# A helical minibinder against an actinomycete thioredoxin

This site on an actinomycete thioredoxin presents several kinds of chemistry side by side. Aromatic and aliphatic residues cluster where helices meet a sheet, a loop offers a glutamine, and a helix near the C-terminus carries amides, serine and glutamates. A binder has to cover nonpolar surface while giving the neighbouring polar groups either a partner or access to water.

The structures here are models, so every effect on binding should be read as a prediction, with no measurement behind it.

Target sequence: MATTDLTTETFEQTLKDNDIVLVDWWASWCGPCRMFAPIFEQVSESNEDIVFGKVDTEAEVQLASAAQITSIPTLMAFREGIMVFRESGALPAQALEQLIEQIRGLDMDDVRRQVEEAQAESEAGAAAADSGAGGSSQAG

Starting binder, 81 residues: SKEEANKKREELFKKLQKLVKAGEKDFTKEVEKKFLELYKEMEEVLKNLEPSSDEYALMALLFFVNLFYYIKFKIKRKKKQ

Structure prediction before any mutation:
């Protein structure tokens, strides 16, 4: 599957609709971003069950700000709407494939448990935030 | 309004940016407390936004970033202990 452009309007729904979403945060002036883009596309072709999303940080200023993007390229990974990976820098294809294998092997029961514990700790008795699903659509 | 939501999100963005830098340096109990206060503040903002709005999507992403760093730093401190 080819890569897809993500925008403020589509970002949250994309996380909601797909088990694993990778996000490449880029800009046209960024040399390393141009080196990473073909790697990201190449790997997407052998991982058709994963959404390989790209966000143009020049076009999506507010989305990039919300994501706290301070250097590019930045790669994020979400599984079941939970951010499970975030690192700056380009990856070679083999490293990206290895990362994907690690994400596929995550114990999501444990990940969801950690999210629930953080929510409980933020509010003694969890009075304001009892959304245990962890997806972006579950906030509020 | 959209303007009020955007202004509030920018305020919370700046708080998170400072906390991430502080947590990377040293995730003290004081920094942890501030992360949890910020988590609660972001949650309250989300409750008052339309779930289908752009403002909600942007705030939700910032909220996920806060949660990611909180958990990351919490785990790192546990490993040192």
């Amino acid at each position: 599957m080819a890569t897809t452009d993500l925008t403020t309007e589509t970002f949250e729904q994309t996380l909601k609709d797909n088990d694993i979403v990778l996000v490449d945060w880029w800009a046209s002036w960024c040399g390393p971003c141009r080196m990473f883009a073909p790697i990201f596309e190449q790997v997407s072709e052998s991982n058709e069950d994963i959404v390989f999303g790209k966000v143009d940080t020049e076009a999506e200023v507010q989305l990039a700000s919300a994501a706290q993007i301070t250097s590019i390229p930045t790669l994020m990974a979400f599984r079941e709407g939970i951010m499970v990976f975030r690192e700056s820098g380009a990856l070679p294809a083999q490293a990206l494939e290895q990362l994907i294998e690690q994400i596929r092997g995550l114990d999501m029961d444990d990940v969801r448990r950690q999210v629930e514990e953080a929510q409980a700790e933020s509010e003694a008795g969890a009075a304001a935030a009892d959304s245990g699903a962890g997806g972006s659509s579950q906030a509020g | 309004s959209k303007e009020e939501a955007n202004k509030k999100r920018e305020e919370l963005f700046k708080k998170l940016q400072k906390l991430v830098k502080a947590g990377e340096k040293d995730f003290t109990k004081e920094v942890e407390k501030k992360f949890l206060e910020l988590y609660k503040e972001m949650e309250e903002v989300l409750k008052n936004l339309e779930p289908s709005s752009d403002e909600y999507a942007l705030m939700a992403l910032l909220f996920f970033v806060n949660l990611f760093y909180y958990i990351k730093f919490k785990i790192k401190r546990k490993k040192k202990q």

Each round makes one or two replacements in the parent, meaning the best binder up to that point.

## The surface around target Leu63 and Gln68

Round 1 combines Y39L and L62Q, and the modelled interaction gets much weaker. In the parent, Tyr39 on binder helix 2 lies against target Gln119 and Ser122, while Leu62 on helix 3 covers target Ala66 and Gln68. The variant cannot be placed reliably on the target, so its contacts are unknown. Losing an aromatic ring and making a nonpolar contact polar could each be costly, but their effects are not separated. Neither replacement is kept.

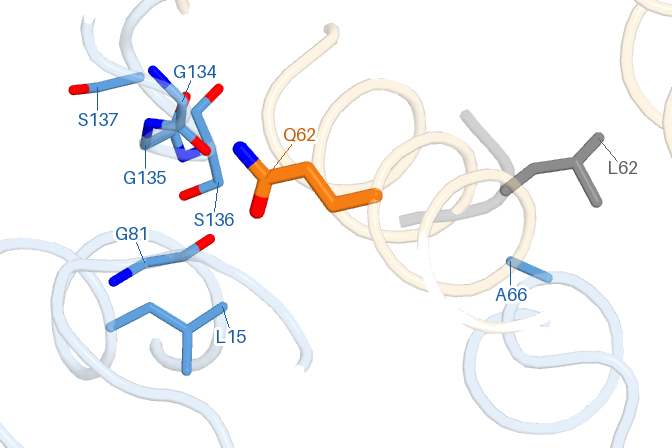
L62Q is laid onto the parent's pose near target Leu15, Ala66 and Gly81, with the old side chain gray, the new one orange and target residues blue. Throughout, dashed lines are the polar contacts of just the one model drawn; the discussion ignores those that don't recur across predictions.

Round 2 pairs L16Q with L58M and greatly weakens the modelled interaction. Leu16 on binder helix 1 normally meets target Gln68, and Leu58 on helix 3 sits among target Thr8, Gln62, Leu63 and Ala66. No dependable arrangement emerges for the variant. Glutamine adds polarity and methionine trades a branched shape for a flexible chain, so either might loosen the fit. The parent stays.

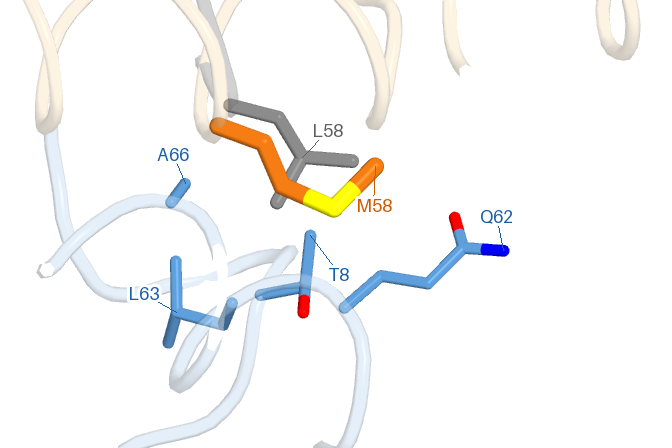
L58M is shown with target Thr8, Gln62, Leu63 and Ala66.

In round 3, V65H alone makes the modelled interaction far weaker. Val65 on binder helix 3 rests against target Ala67 and Gln68, where a helix gives way to a loop. With histidine there, the binder's position is uncertain. A larger, polar ring probably fits poorly in a space that suits a compact aliphatic group, and valine is retained.

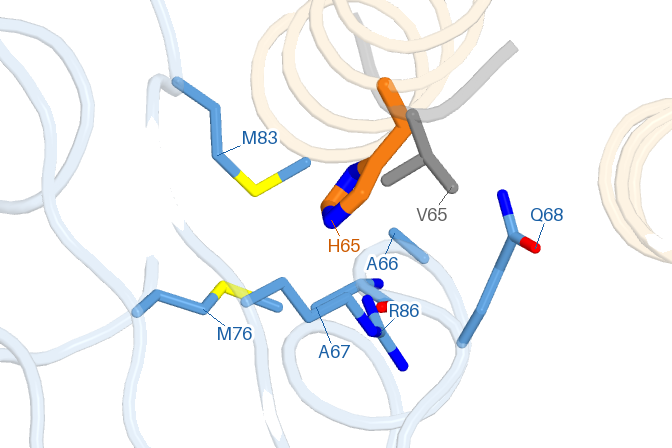
V65H is shown near target Ala67, Gln68, Met83 and Arg86.

Round 4 makes the replacement V20I, and the modelled interaction gets stronger. Val20 on binder helix 1 has no consistent contact with the target, whereas Ile20 reaches target Gln68. Isoleucine keeps valine's branching and adds one carbon, which plausibly closes a small gap beside the loop. Ile20 is carried forward.

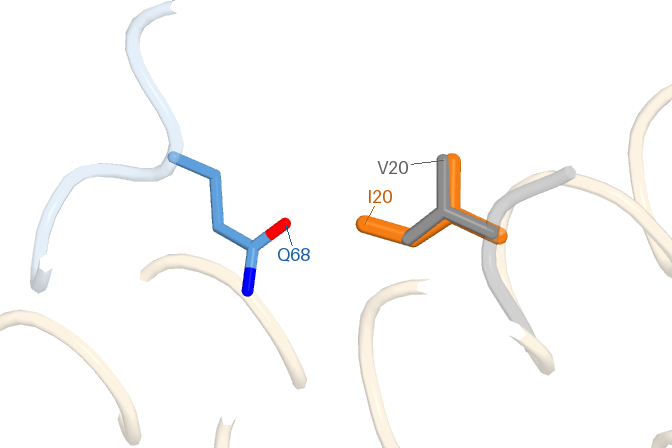
V20I is shown beside target Gln68.

With L58M and I75Y in round 5, the modelled interaction becomes much weaker. Binder Met58 keeps the leucine's contacts with target Gln62 and Leu63 but loses those with Thr8 and Ala66. Farther along binder helix 3, position 75 only grazes target Gln114 as either isoleucine or tyrosine. The lost packing and the similar result in round 2 cast suspicion on methionine, although it is never tested alone. Both replacements are dropped.

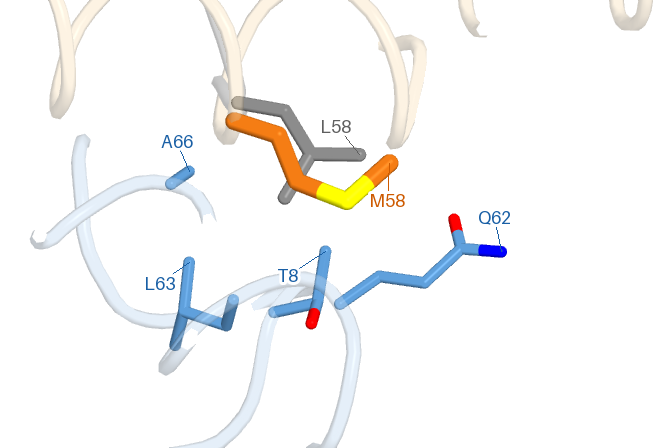
L58M is drawn among target Thr8, Gln62, Leu63 and Ala66.

Round 6 introduces F13E and F63Y, giving a much stronger modelled interaction. Phe13 on binder helix 1 lies against target Ser65 and Gln68, with a backbone hydrogen bond to the latter. Glu13 preserves that bond, fits against target Ser65 and Ala66, and adds hydrogen bonds to Ser65 and the Ala66 backbone. On binder helix 3, Phe63 has no steady partner, while Tyr63 just reaches target Gln119. Binder Glu43 loses its hydrogen bond to that glutamine.

The new bonds at position 13 suggest that this edge of the site suits a polar partner, though the gain belongs to the pair. Both replacements join Ile20 in the parent.

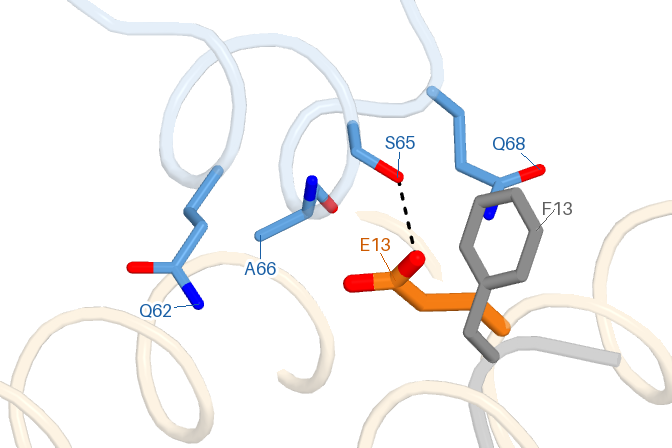
F13E is shown with target Gln62, Ser65, Ala66 and Gln68.

Round 7 tries I20V with L62P, and the modelled interaction weakens sharply. Binder Val20 gives up the isoleucine's light contact with target Gln68, and Pro62 meets target Ala66 where the leucine meets Gln68. Packing is also lost between binder Glu13 and target Ser65, binder Leu58 and target Ala66, and binder Leu61 and target Trp25. Undoing round 4 probably costs something, while the wider disruption is consistent with proline, which lacks a backbone NH, distorting helix 3. The parent is unchanged.

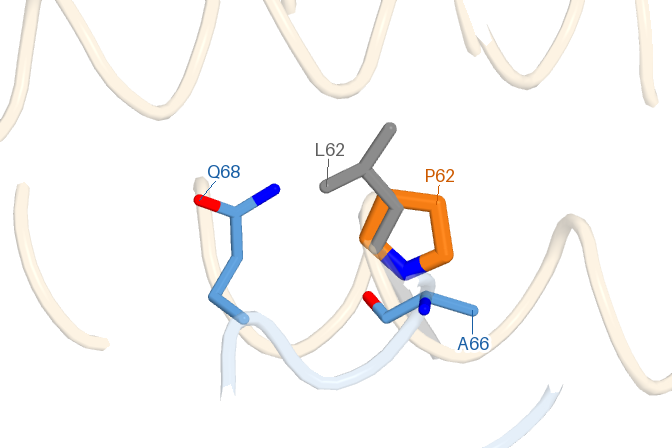
L62P is shown beside target Ala66 and Gln68.

## The target's C-terminal helix and the Met83 strand

Round 8 combines Q17T and K40Y, leaving the modelled interaction about the same. On binder helix 1, Thr17 makes a hydrogen bond to target Gln68, which Gln17 only brushes. On helix 2, Lys40 lies against target Ala126, whereas Tyr40 meets target Glu123. Nearby, binder Leu36 loses its packing against target Glu121 and its backbone hydrogen bond to Ser122, and binder Tyr39 also leaves that serine. The gains and losses may cancel, and neither replacement is kept.

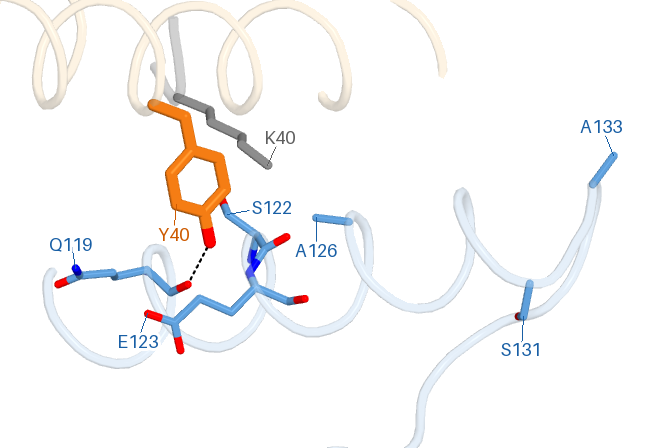
K40Y is shown with target Gln119, Ser122, Glu123 and Ala126.

F68Y and I75V, in round 9, make little difference to the modelled interaction. Phe68 on binder helix 3 lies along the target strand at Met83, Phe85 and Arg86. Tyr68 keeps these contacts and adds target Val84, which suggests that the shared ring matters more than the hydroxyl. Binder position 75 remains at the fringe, in faint contact with target Gln114 before and after. The parent stands.

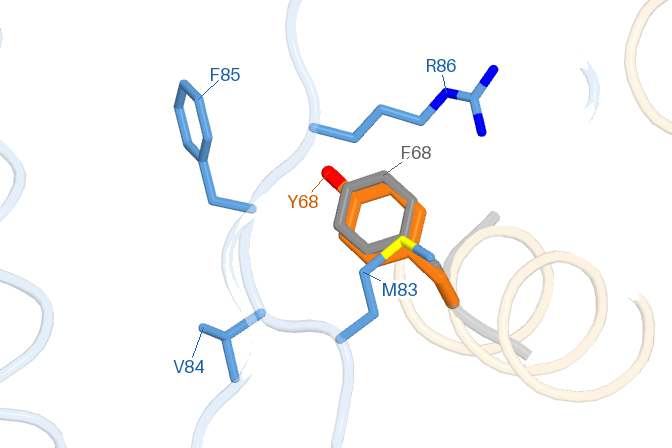
F68Y is shown along target Met83, Val84, Phe85 and Arg86.

Round 10 makes K40L and E43H, and the modelled interaction holds roughly level. Binder Leu40 extends the lysine's contact with target Ala126 to Ser122 and Glu123, but binder Leu36 loses its backbone hydrogen bond to target Ser122. Position 43, also on binder helix 2, has no lasting target contact with either side chain. As in round 8, new packing at position 40 may be offset by a neighbour's loss. Neither replacement is adopted.

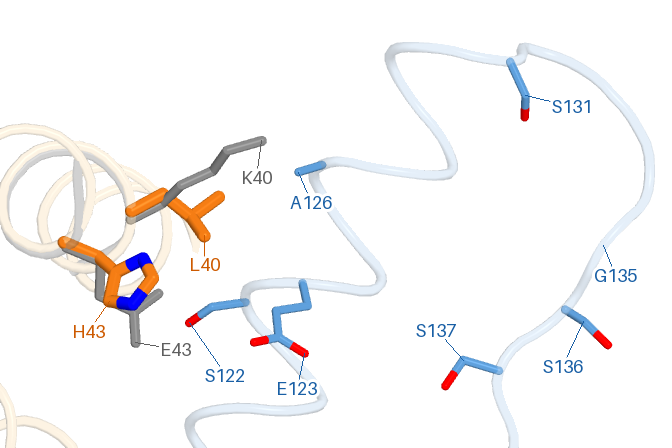
K40L and E43H are shown near target Ser122, Glu123 and Ala126.

## The nonpolar cluster and its rim

In round 11, R9H and D54A together weaken the modelled interaction. Arg9 on binder helix 1 skims target Gln62 and Ala66. His9 settles against that alanine, while binder Glu13 loses its packing there. On binder helix 3, Ala54 removes a negative charge near target Glu9 but retains little of the aspartate's contact with target Thr8. Any relief of repulsion seems to be outweighed by poorer packing at one or both sites, so the parent stays.

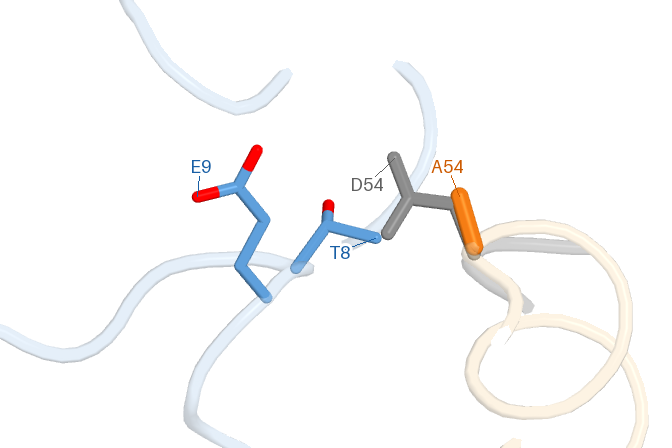
D54A is shown beside target Thr8 and Glu9.

Round 12 brings L16Y and L61H, and the modelled interaction is far weaker. In the parent, binder Leu16 touches target Gln68, and Leu61 on helix 3 nestles among target Phe11, Trp25, Leu63, Ala66 and Ala67. The variant has no trustworthy placement. Burying histidine's polar nitrogens among these nonpolar residues is a likely penalty, although the bulkier tyrosine at position 16 may contribute. Both are discarded.

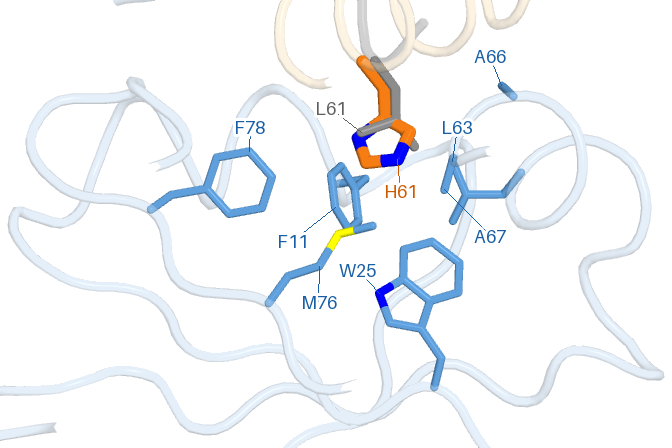
L61H is laid onto the parent's pose among target Phe11, Trp25, Leu63, Ala66, Ala67 and Phe78.

Round 13 pairs Y39M with F64E and strengthens the modelled interaction. Binder Met39 gives up the tyrosine's hydrogen bond and packing with target Gln119, keeps Ser122 and gains Ala118. On binder helix 3, Phe64 rests on target Leu15, whereas Glu64 forms a hydrogen bond to the backbone of target Met83. A carboxylate is a natural partner for an available backbone NH.

Elsewhere, binder Leu61 gains target Phe78, binder Phe68 gains target Val84, and binder Lys40 makes a backbone hydrogen bond to target Ser122. Binder Asp54 is also no longer close to target Glu9. These scattered changes suggest that the binder seats better overall, though neither replacement can be credited alone. Both enter the parent.

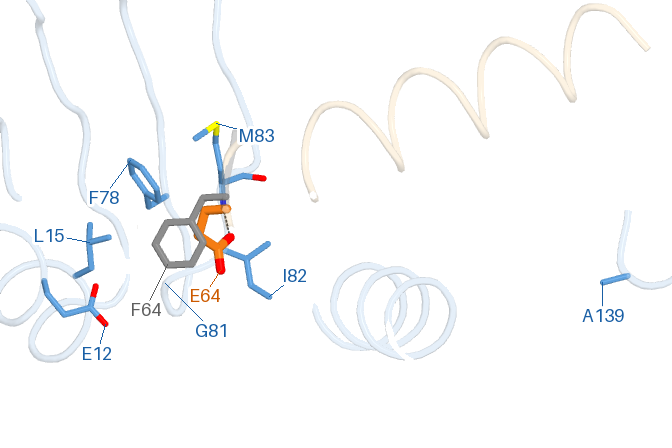
F64E is shown with target Leu15, Phe78, Gly81, Ile82 and Met83.

After K29R and A57G in round 14, the modelled interaction is essentially unchanged. Position 29 on binder helix 2 has no regular target partner as lysine or arginine. On helix 3, Ala57 lightly touches target Thr8 and Glu12, and Gly57 keeps only the latter contact. Binder Asp54 now lies against target Glu9, adding packing but bringing like charges together. Both replaced positions appear peripheral, and the parent is retained.

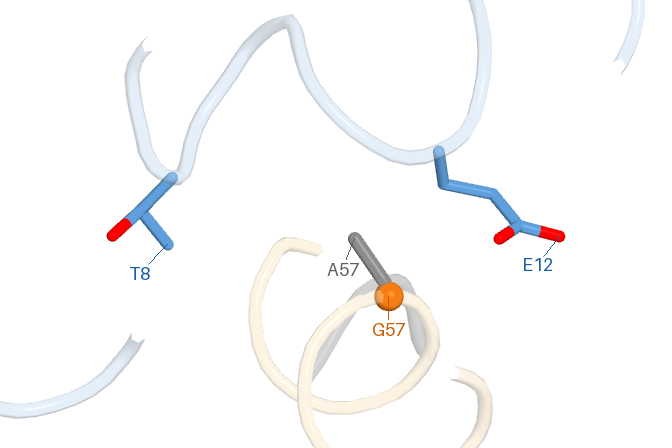
A57G is shown near target Thr8 and Glu12.

Round 15 tests K29E with V65I, and the modelled interaction stays much as it is. Binder position 29 still makes no steady contact after its charge is reversed. Binder Ile65 keeps the valine's contacts with target Ala67 and Gln68 and adds Met83, while binder Asp54 again approaches target Glu9. Taken with round 3, this suggests that position 65 accepts a little more aliphatic bulk far more readily than a polar ring. Neither replacement is carried forward.

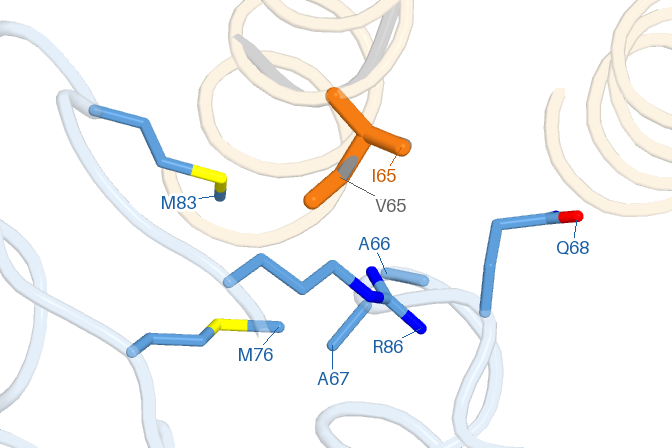
V65I is shown with target Ala67, Gln68, Met83 and Arg86.

D54N, alone in round 16, produces no appreciable change in the modelled interaction. Binder Asn54 keeps the aspartate's contact with target Thr8 and adds packing and a hydrogen bond to target Glu9. The new contacts look favourable and do not explain the flat result, though water may compete for such a bond. Asp54 stays.

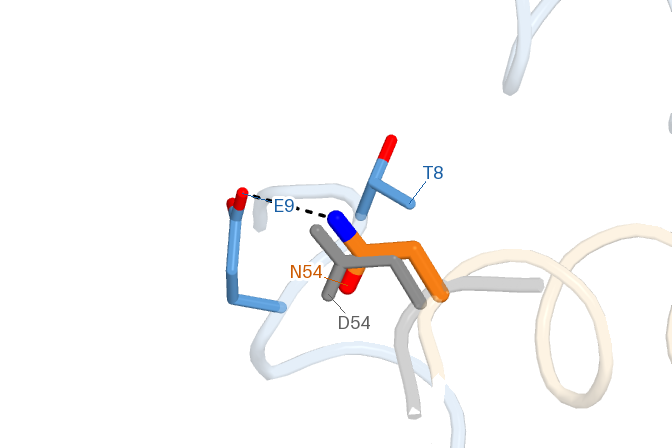
D54N is shown beside target Thr8 and Glu9.

Round 17 combines D54E and L61I, with the modelled interaction about equal to the parent's. Binder Glu54 keeps target Thr8 and reaches Glu9, placing two acids together. Binder Ile61 retains target Phe11, Ala66, Ala67 and Phe78 but loses Trp25 and Leu63. The hydrogen bonds from binder Glu13 and Glu64 to the target backbone also disappear. The contacts do not explain why these losses cost so little, and they caution against treating either bond as essential. The parent is kept.

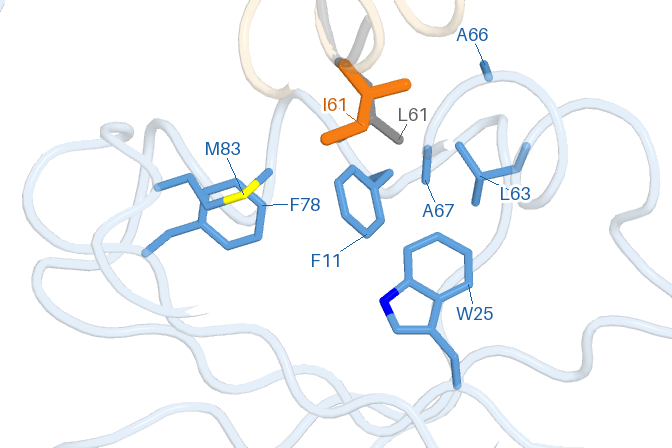
L61I is shown among target Phe11, Trp25, Leu63, Ala66, Ala67 and Phe78.

## The whole interface

The best design is the one from round 13, carrying F13E, V20I, Y39M, F63Y and F64E. Its modelled interaction is much stronger than that of the starting binder, and its interface is predicted with confidence.

Final sequence: SKEEANKKREELEKKLQKLIKAGEKDFTKEVEKKFLELMKEMEEVLKNLEPSSDEYALMALLYEVNLFYYIKFKIKRKKKQ

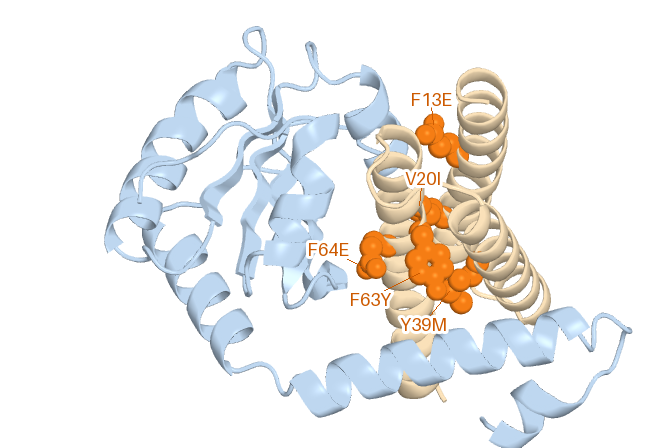
The final complex shows the target in pale blue and the binder in pale orange, with side chains that differ from the start as orange spheres.

The predictions favor an aliphatic centre on binder helix 3. Leu58 spans target Thr8 and Leu63, leucine or isoleucine at 61 occupies the cluster around target Phe11 and Phe78, and Leu62 and a valine or isoleucine at 65 lie beside target Gln68. Binder Leu16 and Ile20 support the same loop from helix 1. Along the target strand, either phenylalanine or tyrosine suits binder position 68.

Around this centre, the favored designs supply hydrogen-bonding side chains: binder Glu13 for target Ser65 and Ala66, binder Tyr63 for target Gln119, and binder Glu64 for the target Met83 backbone. Each arrives in a pair of replacements, so its individual value is uncertain. The same holds for binder Met39, which joins Leu36 against the target's C-terminal helix. Binder Tyr69 bonds to target Arg86, and binder Tyr70 and Lys74 engage target Glu121, but these positions are untested.

The predictions argue against histidine at binder position 65 and, on the evidence of paired replacements, against histidine at 61, glutamine or proline at 62, and methionine at 58. Replacing Leu16 also calls for caution. Extra contacts at binder positions 40 and 54 bring no clear predicted gain, so the nonpolar centre and its polar border deserve priority.